The target was a prophage integrase from Burkholderiaceae, possibly just one domain of it. Its site combined several helices with neighbouring loops, and the binder was a 68-residue helical miniprotein.

Target sequence: MLNRAVHEWDWIDKAPKLSDLPGKPKRIRWITREEAQHLIDAIRADWLRDVAILGFATGLRRANLLNLEWSPVDLVNRRAWIHPDQAKARNPIGVPLNNDAVEAIRRWIGKHQTSVFARNGRPIESWNNEQWQRSCERAGIENFRFHDVRHTWASWHVQVGTPLNRLMALGGWSKYEMVLRYAHLAPDHLAAHAAAVTIWAEGKSATGDQEHSGLKLLTG

Starting binder, the first baseline: MLTDEEIFQLLVGGMRRLKEARRRGDPEEANIMFQITAYLLQIAPEEVREAFFEYNISDKEFAELFDD

All structures and binding changes here were computed, not measured.

## Mutant 1

Basically, aspartate in place of Glu61 and phenylalanine in place of Leu65 pushed predicted binding upward. Leu65 had touched only the target's Met178, whereas the ring also reached Ile28, His151, Arg181 and Tyr182. The shorter Asp61 kept the salt bridge to target Lys175 without approaching the like-charged Glu177. Either could have helped, and this mutant became the baseline.

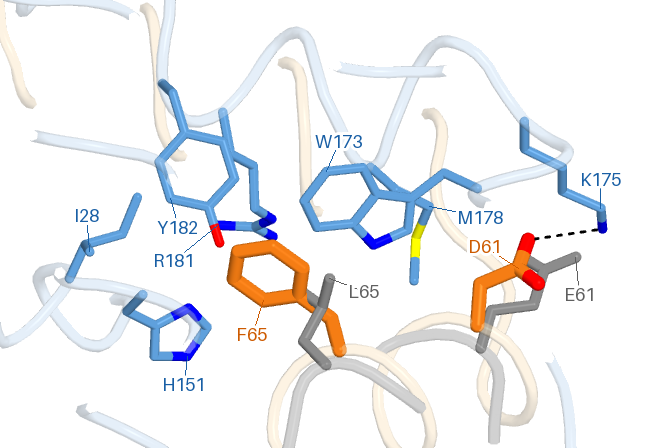
Phe65 and Asp61 near target Ile28, His151, Lys175 and Met178, with old side chains gray, new ones orange and target residues blue. In every panel, a dashed line is a polar contact in that particular model; the description keeps to bonds found in a majority of the models.

## Mutant 2

With phenylalanine in place of Met33 and leucine in place of Tyr55, predicted affinity was neither gained nor lost. Phe33 found the target's Trp200, while Leu55 kept Pro16 but released Leu21, perhaps an even trade. The baseline stayed.

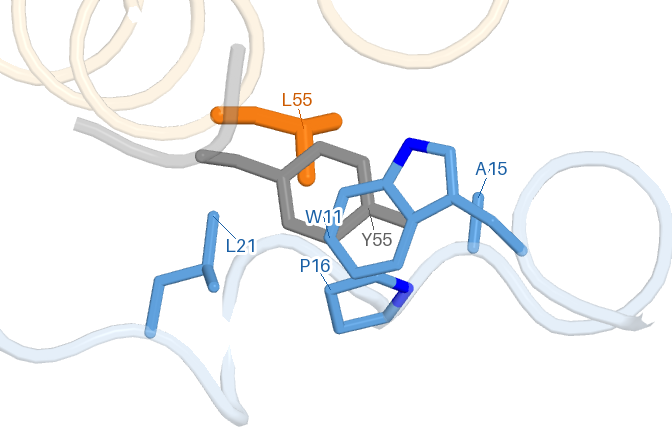
Leucine replacing Tyr55, with target Pro16 and Leu21.

## Mutant 3

Asparagine in place of Gln9, lysine in place of Arg17, isoleucine in place of Glu20 and leucine in place of Asp61 gave a predicted affinity loss. Asn9 met the target's Ile12, Lys17 stayed on Trp11, and Ile20 made no lasting contact. Uncharged Leu61 forfeited the salt bridge to target Lys175, the likeliest cost.

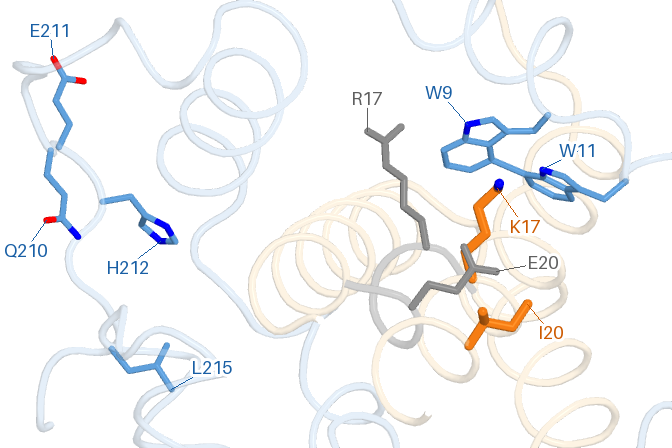
Lys17 and Ile20, with target Trp9 and Trp11.

## Mutant 4

With lysine in place of Arg22, phenylalanine in place of Gln42, and glutamine in place of both Glu54 and Phe62, modelled engagement intensified greatly. Gln42 had hydrogen-bonded to the target's Ala186 backbone; the broader Phe42 lay against His184, Ala186, Asp188 and Ala191. Lys22 stayed on target Tyr176, Gln54 shifted from Gly23 to Pro22, and Gln62 grazed Arg181. The added packing may have mattered, though no replacement was isolated. All four entered the baseline.

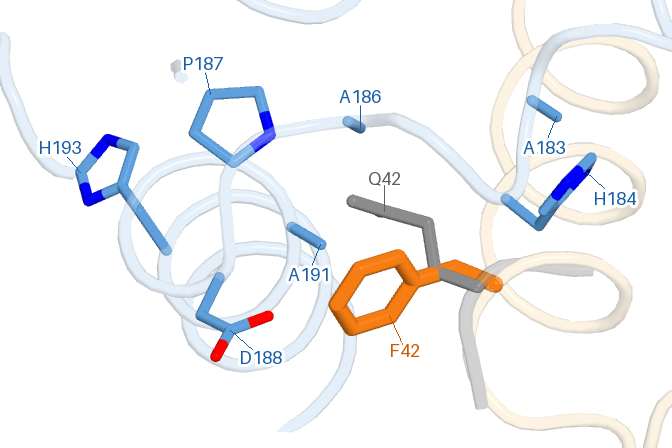
Phenylalanine replacing Gln42, with target His184, Ala186, Asp188 and Ala191.

## Mutant 5

Next came valine in place of both Asp4 and Phe8. It badly hurt predicted binding. Phe8 had rested on the target's Pro16, Leu18 and Leu21, a nonpolar patch that the smaller valine only brushed. Position 4 remained peripheral, so losing the ring probably mattered most.

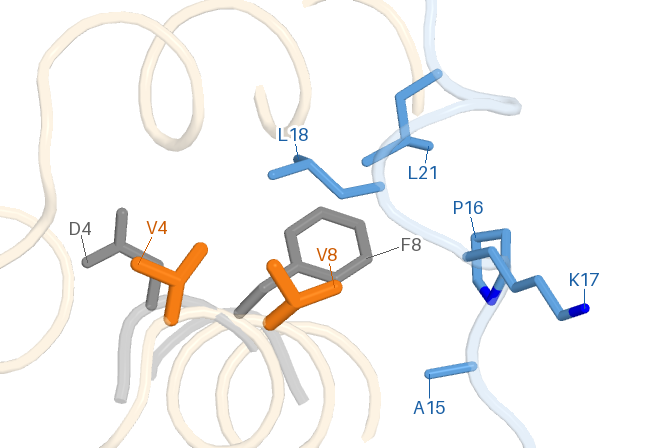
Val8 and Val4, with target Pro16, Leu18 and Leu21.

## Mutant 6

Aspartate in place of Glu5, tyrosine in place of Leu10, tryptophan in place of Tyr55 and alanine in place of Glu64 pushed predicted binding downward. Asp5 lost the hydrogen bond to the target's Leu18 backbone, and Tyr10 left Leu2, Ala5 and Val6. Trp55 added target Leu21, while position 64 stayed marginal. The whole binder also shifted, blurring individual effects.

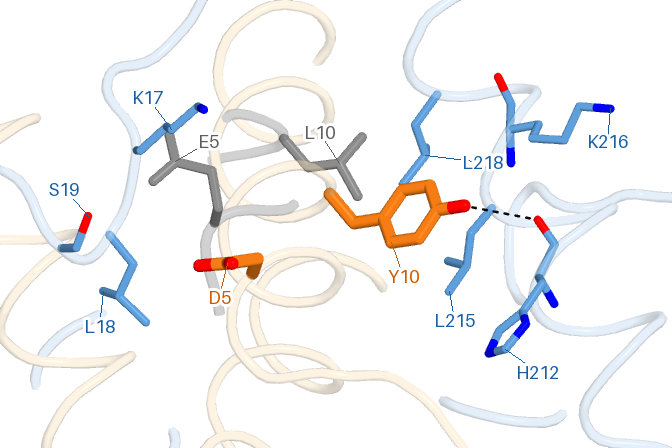
Tyr10 and Asp5, with target Lys17, Leu18, Leu215 and Lys216.

## Mutant 7

As a result of glutamate in place of Lys22 and aspartate in place of Leu41, much predicted affinity was lost. Leu41 had covered the target's Leu180 and Ala183; aspartate kept only Ala183. Pressing a charge against nonpolar surface is generally costly and probably was here, although Glu22, still on target Tyr176, also reversed a charge.

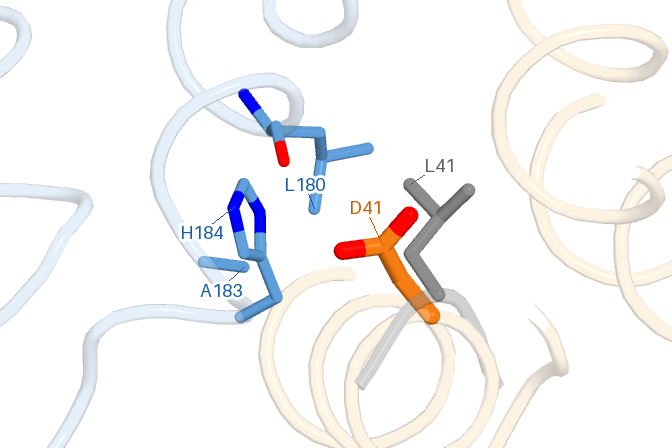
Aspartate replacing Leu41, with target Leu180, Ala183 and His184.

## Mutant 8

Isoleucine in place of Thr37 and aspartate in place of Phe66 yielded a predicted affinity loss. Ile37 touched the target's Leu180, as threonine had. Asp66 retained a backbone hydrogen bond to target Arg145 but gave up the ring's packing on Lys26, Ile28 and Arg181. That basic neighbourhood apparently valued nonpolar bulk over an opposite charge.

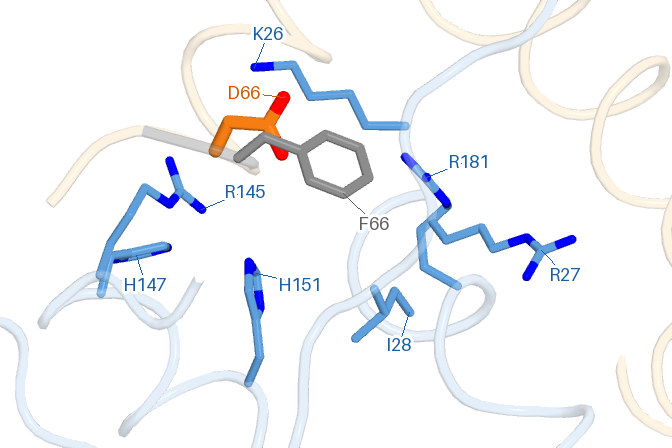
Aspartate replacing Phe66, with target Lys26, Ile28, Arg145 and Arg181.

## Mutant 9

With isoleucine in place of Val12 and leucine in place of Phe34, modelled engagement intensified. The larger Ile12 settled onto the target's Trp11, which valine had only skimmed. Leu34 kept target Leu164, Asn165, Tyr176 and Leu180 but lost Met168 and Val179. Nearby, binder Gln35 reached target His193, so the smaller residue may have let its helix seat differently. This became the baseline.

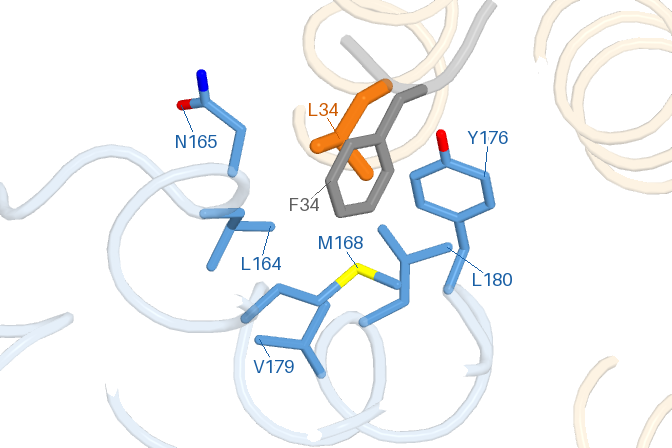
Leucine replacing Phe34, with target Leu164, Asn165, Tyr176 and Leu180.

## Mutant 10

Consider glutamate in place of Gly13 and phenylalanine in place of Met33. They left predicted binding about the same. Gly13 had grazed the target's Trp9 and Trp11, and neither new side chain made steady contact. Phe33 thus missed the target Trp200 it had found earlier, and the baseline stood.

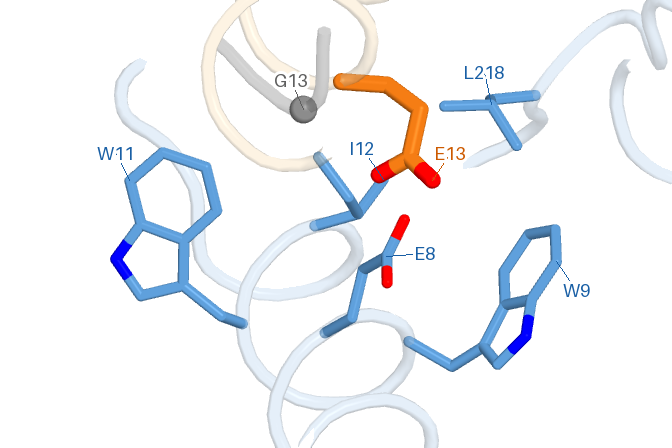
Glutamate replacing Gly13, with target Trp9 and Trp11.

## Mutant 11

Isoleucine in place of Phe53 and glutamate in place of Asp61 pushed predicted binding sharply downward. Phe53 had spanned the target's Leu180 and Arg181, but isoleucine reached only Arg181. Glu61 preserved aspartate's contacts with target Lys175 and Met178, pointing toward the missing ring, though the longer acid may have contributed.

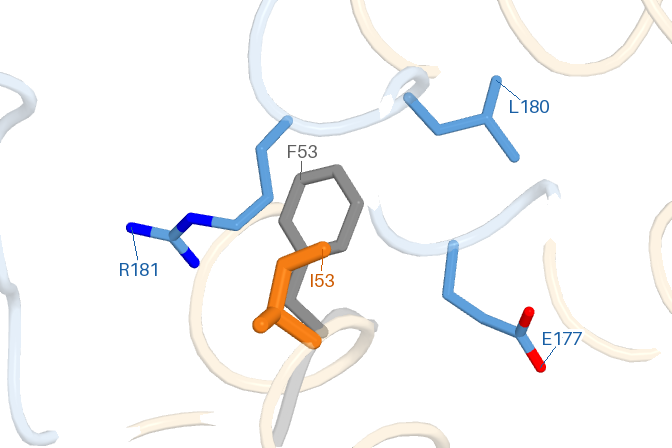
Isoleucine replacing Phe53, with target Glu177, Leu180 and Arg181.

## Mutant 12

With lysine in place of Arg49 and tyrosine in place of Phe66, predicted affinity was lost. Lysine scarcely reached the target's His184, where arginine's flat end group could have offered more surface. Tyr66 kept its packing and added hydrogen bonds to target Arg181 and the Lys26 backbone. Such bonds compete with water and need not bring a net gain.

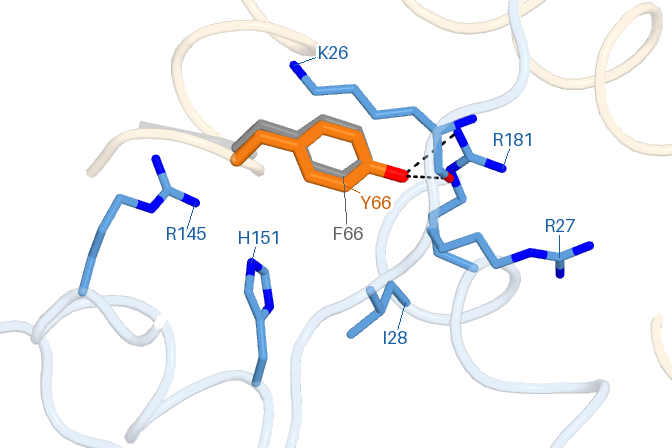
Tyrosine replacing Phe66, with target Lys26, Ile28 and Arg181.

## Mutant 13

Tyrosine in place of both Phe53 and Asp67, phenylalanine in place of Tyr55 and leucine in place of Glu64 gave a predicted affinity loss. Tyr53 added hydrogen bonds to the target's backbone at Leu180 and Arg181, Phe55 stayed on Pro16, and positions 64 and 67 remained marginal. These contacts did not explain the decline, though elsewhere binder Leu10, Arg16 and Gln35 lost packing.

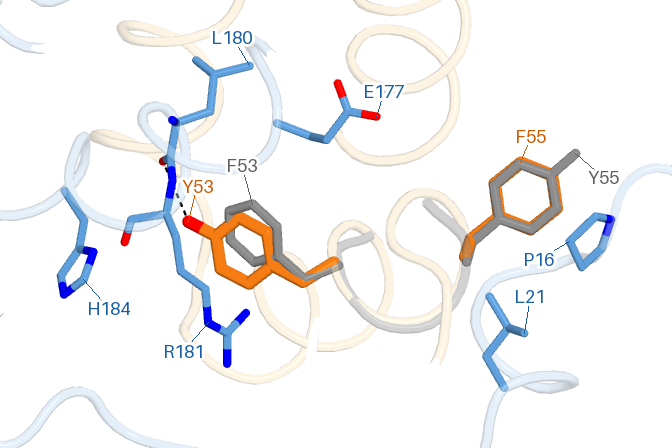
Tyr53 and Phe55, with target Pro16, Leu180 and Arg181.

## Mutant 14

With isoleucine in place of Leu2, phenylalanine in place of Arg17, methionine in place of Ala38 and valine in place of Tyr55, modelled engagement waned. Met38 gained packing on the target's Leu164, Ala183 and Leu190, Val55 added Leu21, and Ile2 stayed clear. However, Phe17 left target Trp9, and binder Lys19 lost its salt bridge to target Glu177. Those losses may have outweighed the gains.

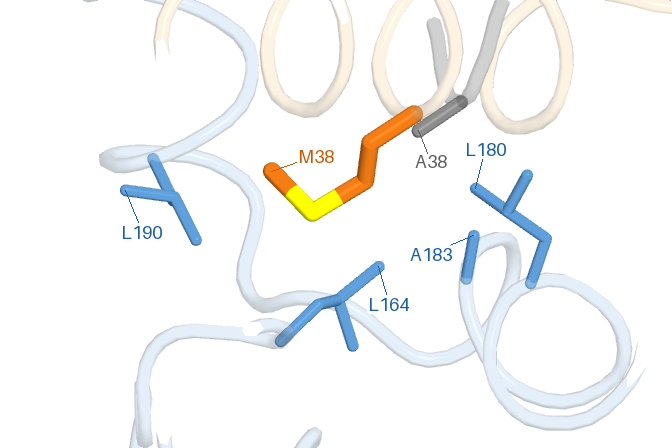
Methionine replacing Ala38, with target Leu164, Leu180, Ala183 and Leu190.

## Mutant 15

Take aspartate in place of Glu6 and glutamate in place of Gln62. Predicted binding hardly changed. Position 6 had no steady contact either way. Glu62 formed a salt bridge with the target's Arg181, perhaps too exposed to matter, and the baseline remained.

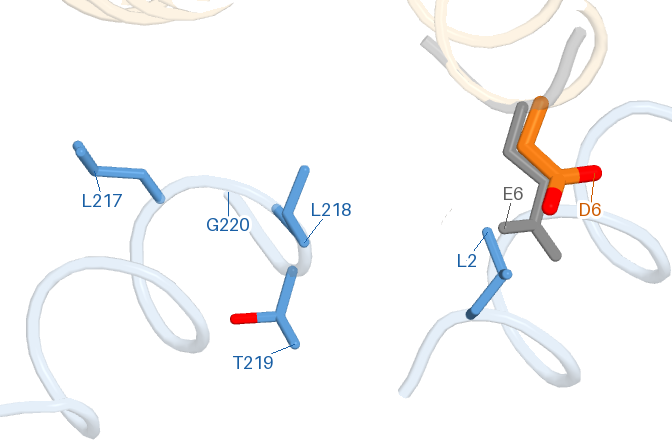
Aspartate replacing Glu6, with target Leu2, Leu217 and Leu218.

## What the target wanted

Mutant 9 was the best overall, with a confidently modelled interface and far better predicted binding than the start. It carried Ile12, Lys22, Leu34, Phe42, Gln54, Asp61, Gln62 and Phe65.

Final binder: MLTDEEIFQLLIGGMRRLKEAKRRGDPEEANIMLQITAYLLFIAPEEVREAFFQYNISDKDQAEFFDD

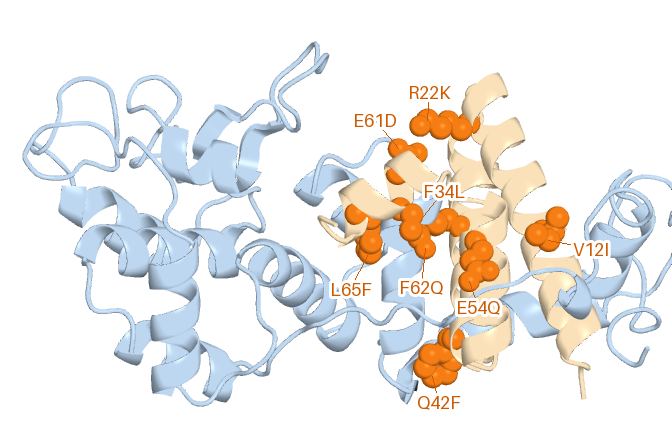
The final complex, with the target pale blue, the binder pale orange and side chains differing from the start as orange spheres.

Since replacements always came in groups, each preference remained an inference. The predictions favored phenylalanine at binder position 8 against target Pro16, Leu18 and Leu21, at 42 against His184 and Ala186, and at 65 and 66 around Ile28 and Arg181. Around target Leu180, they favored binder Leu34, Leu41 and Phe53. Binder Ile12 suited target Trp11, and a short acid at 61 suited target Lys175. The binder's Glu5, Leu10 and Arg49 also appeared worth keeping.

The predictions disfavored shrinking the binder's rings at 8 and 53, putting acids at 41 or 66, and removing the charge at 61. Extra hydrogen bonds or salt bridges did not reliably improve predicted binding, so preserving the nonpolar packing looked the safer priority.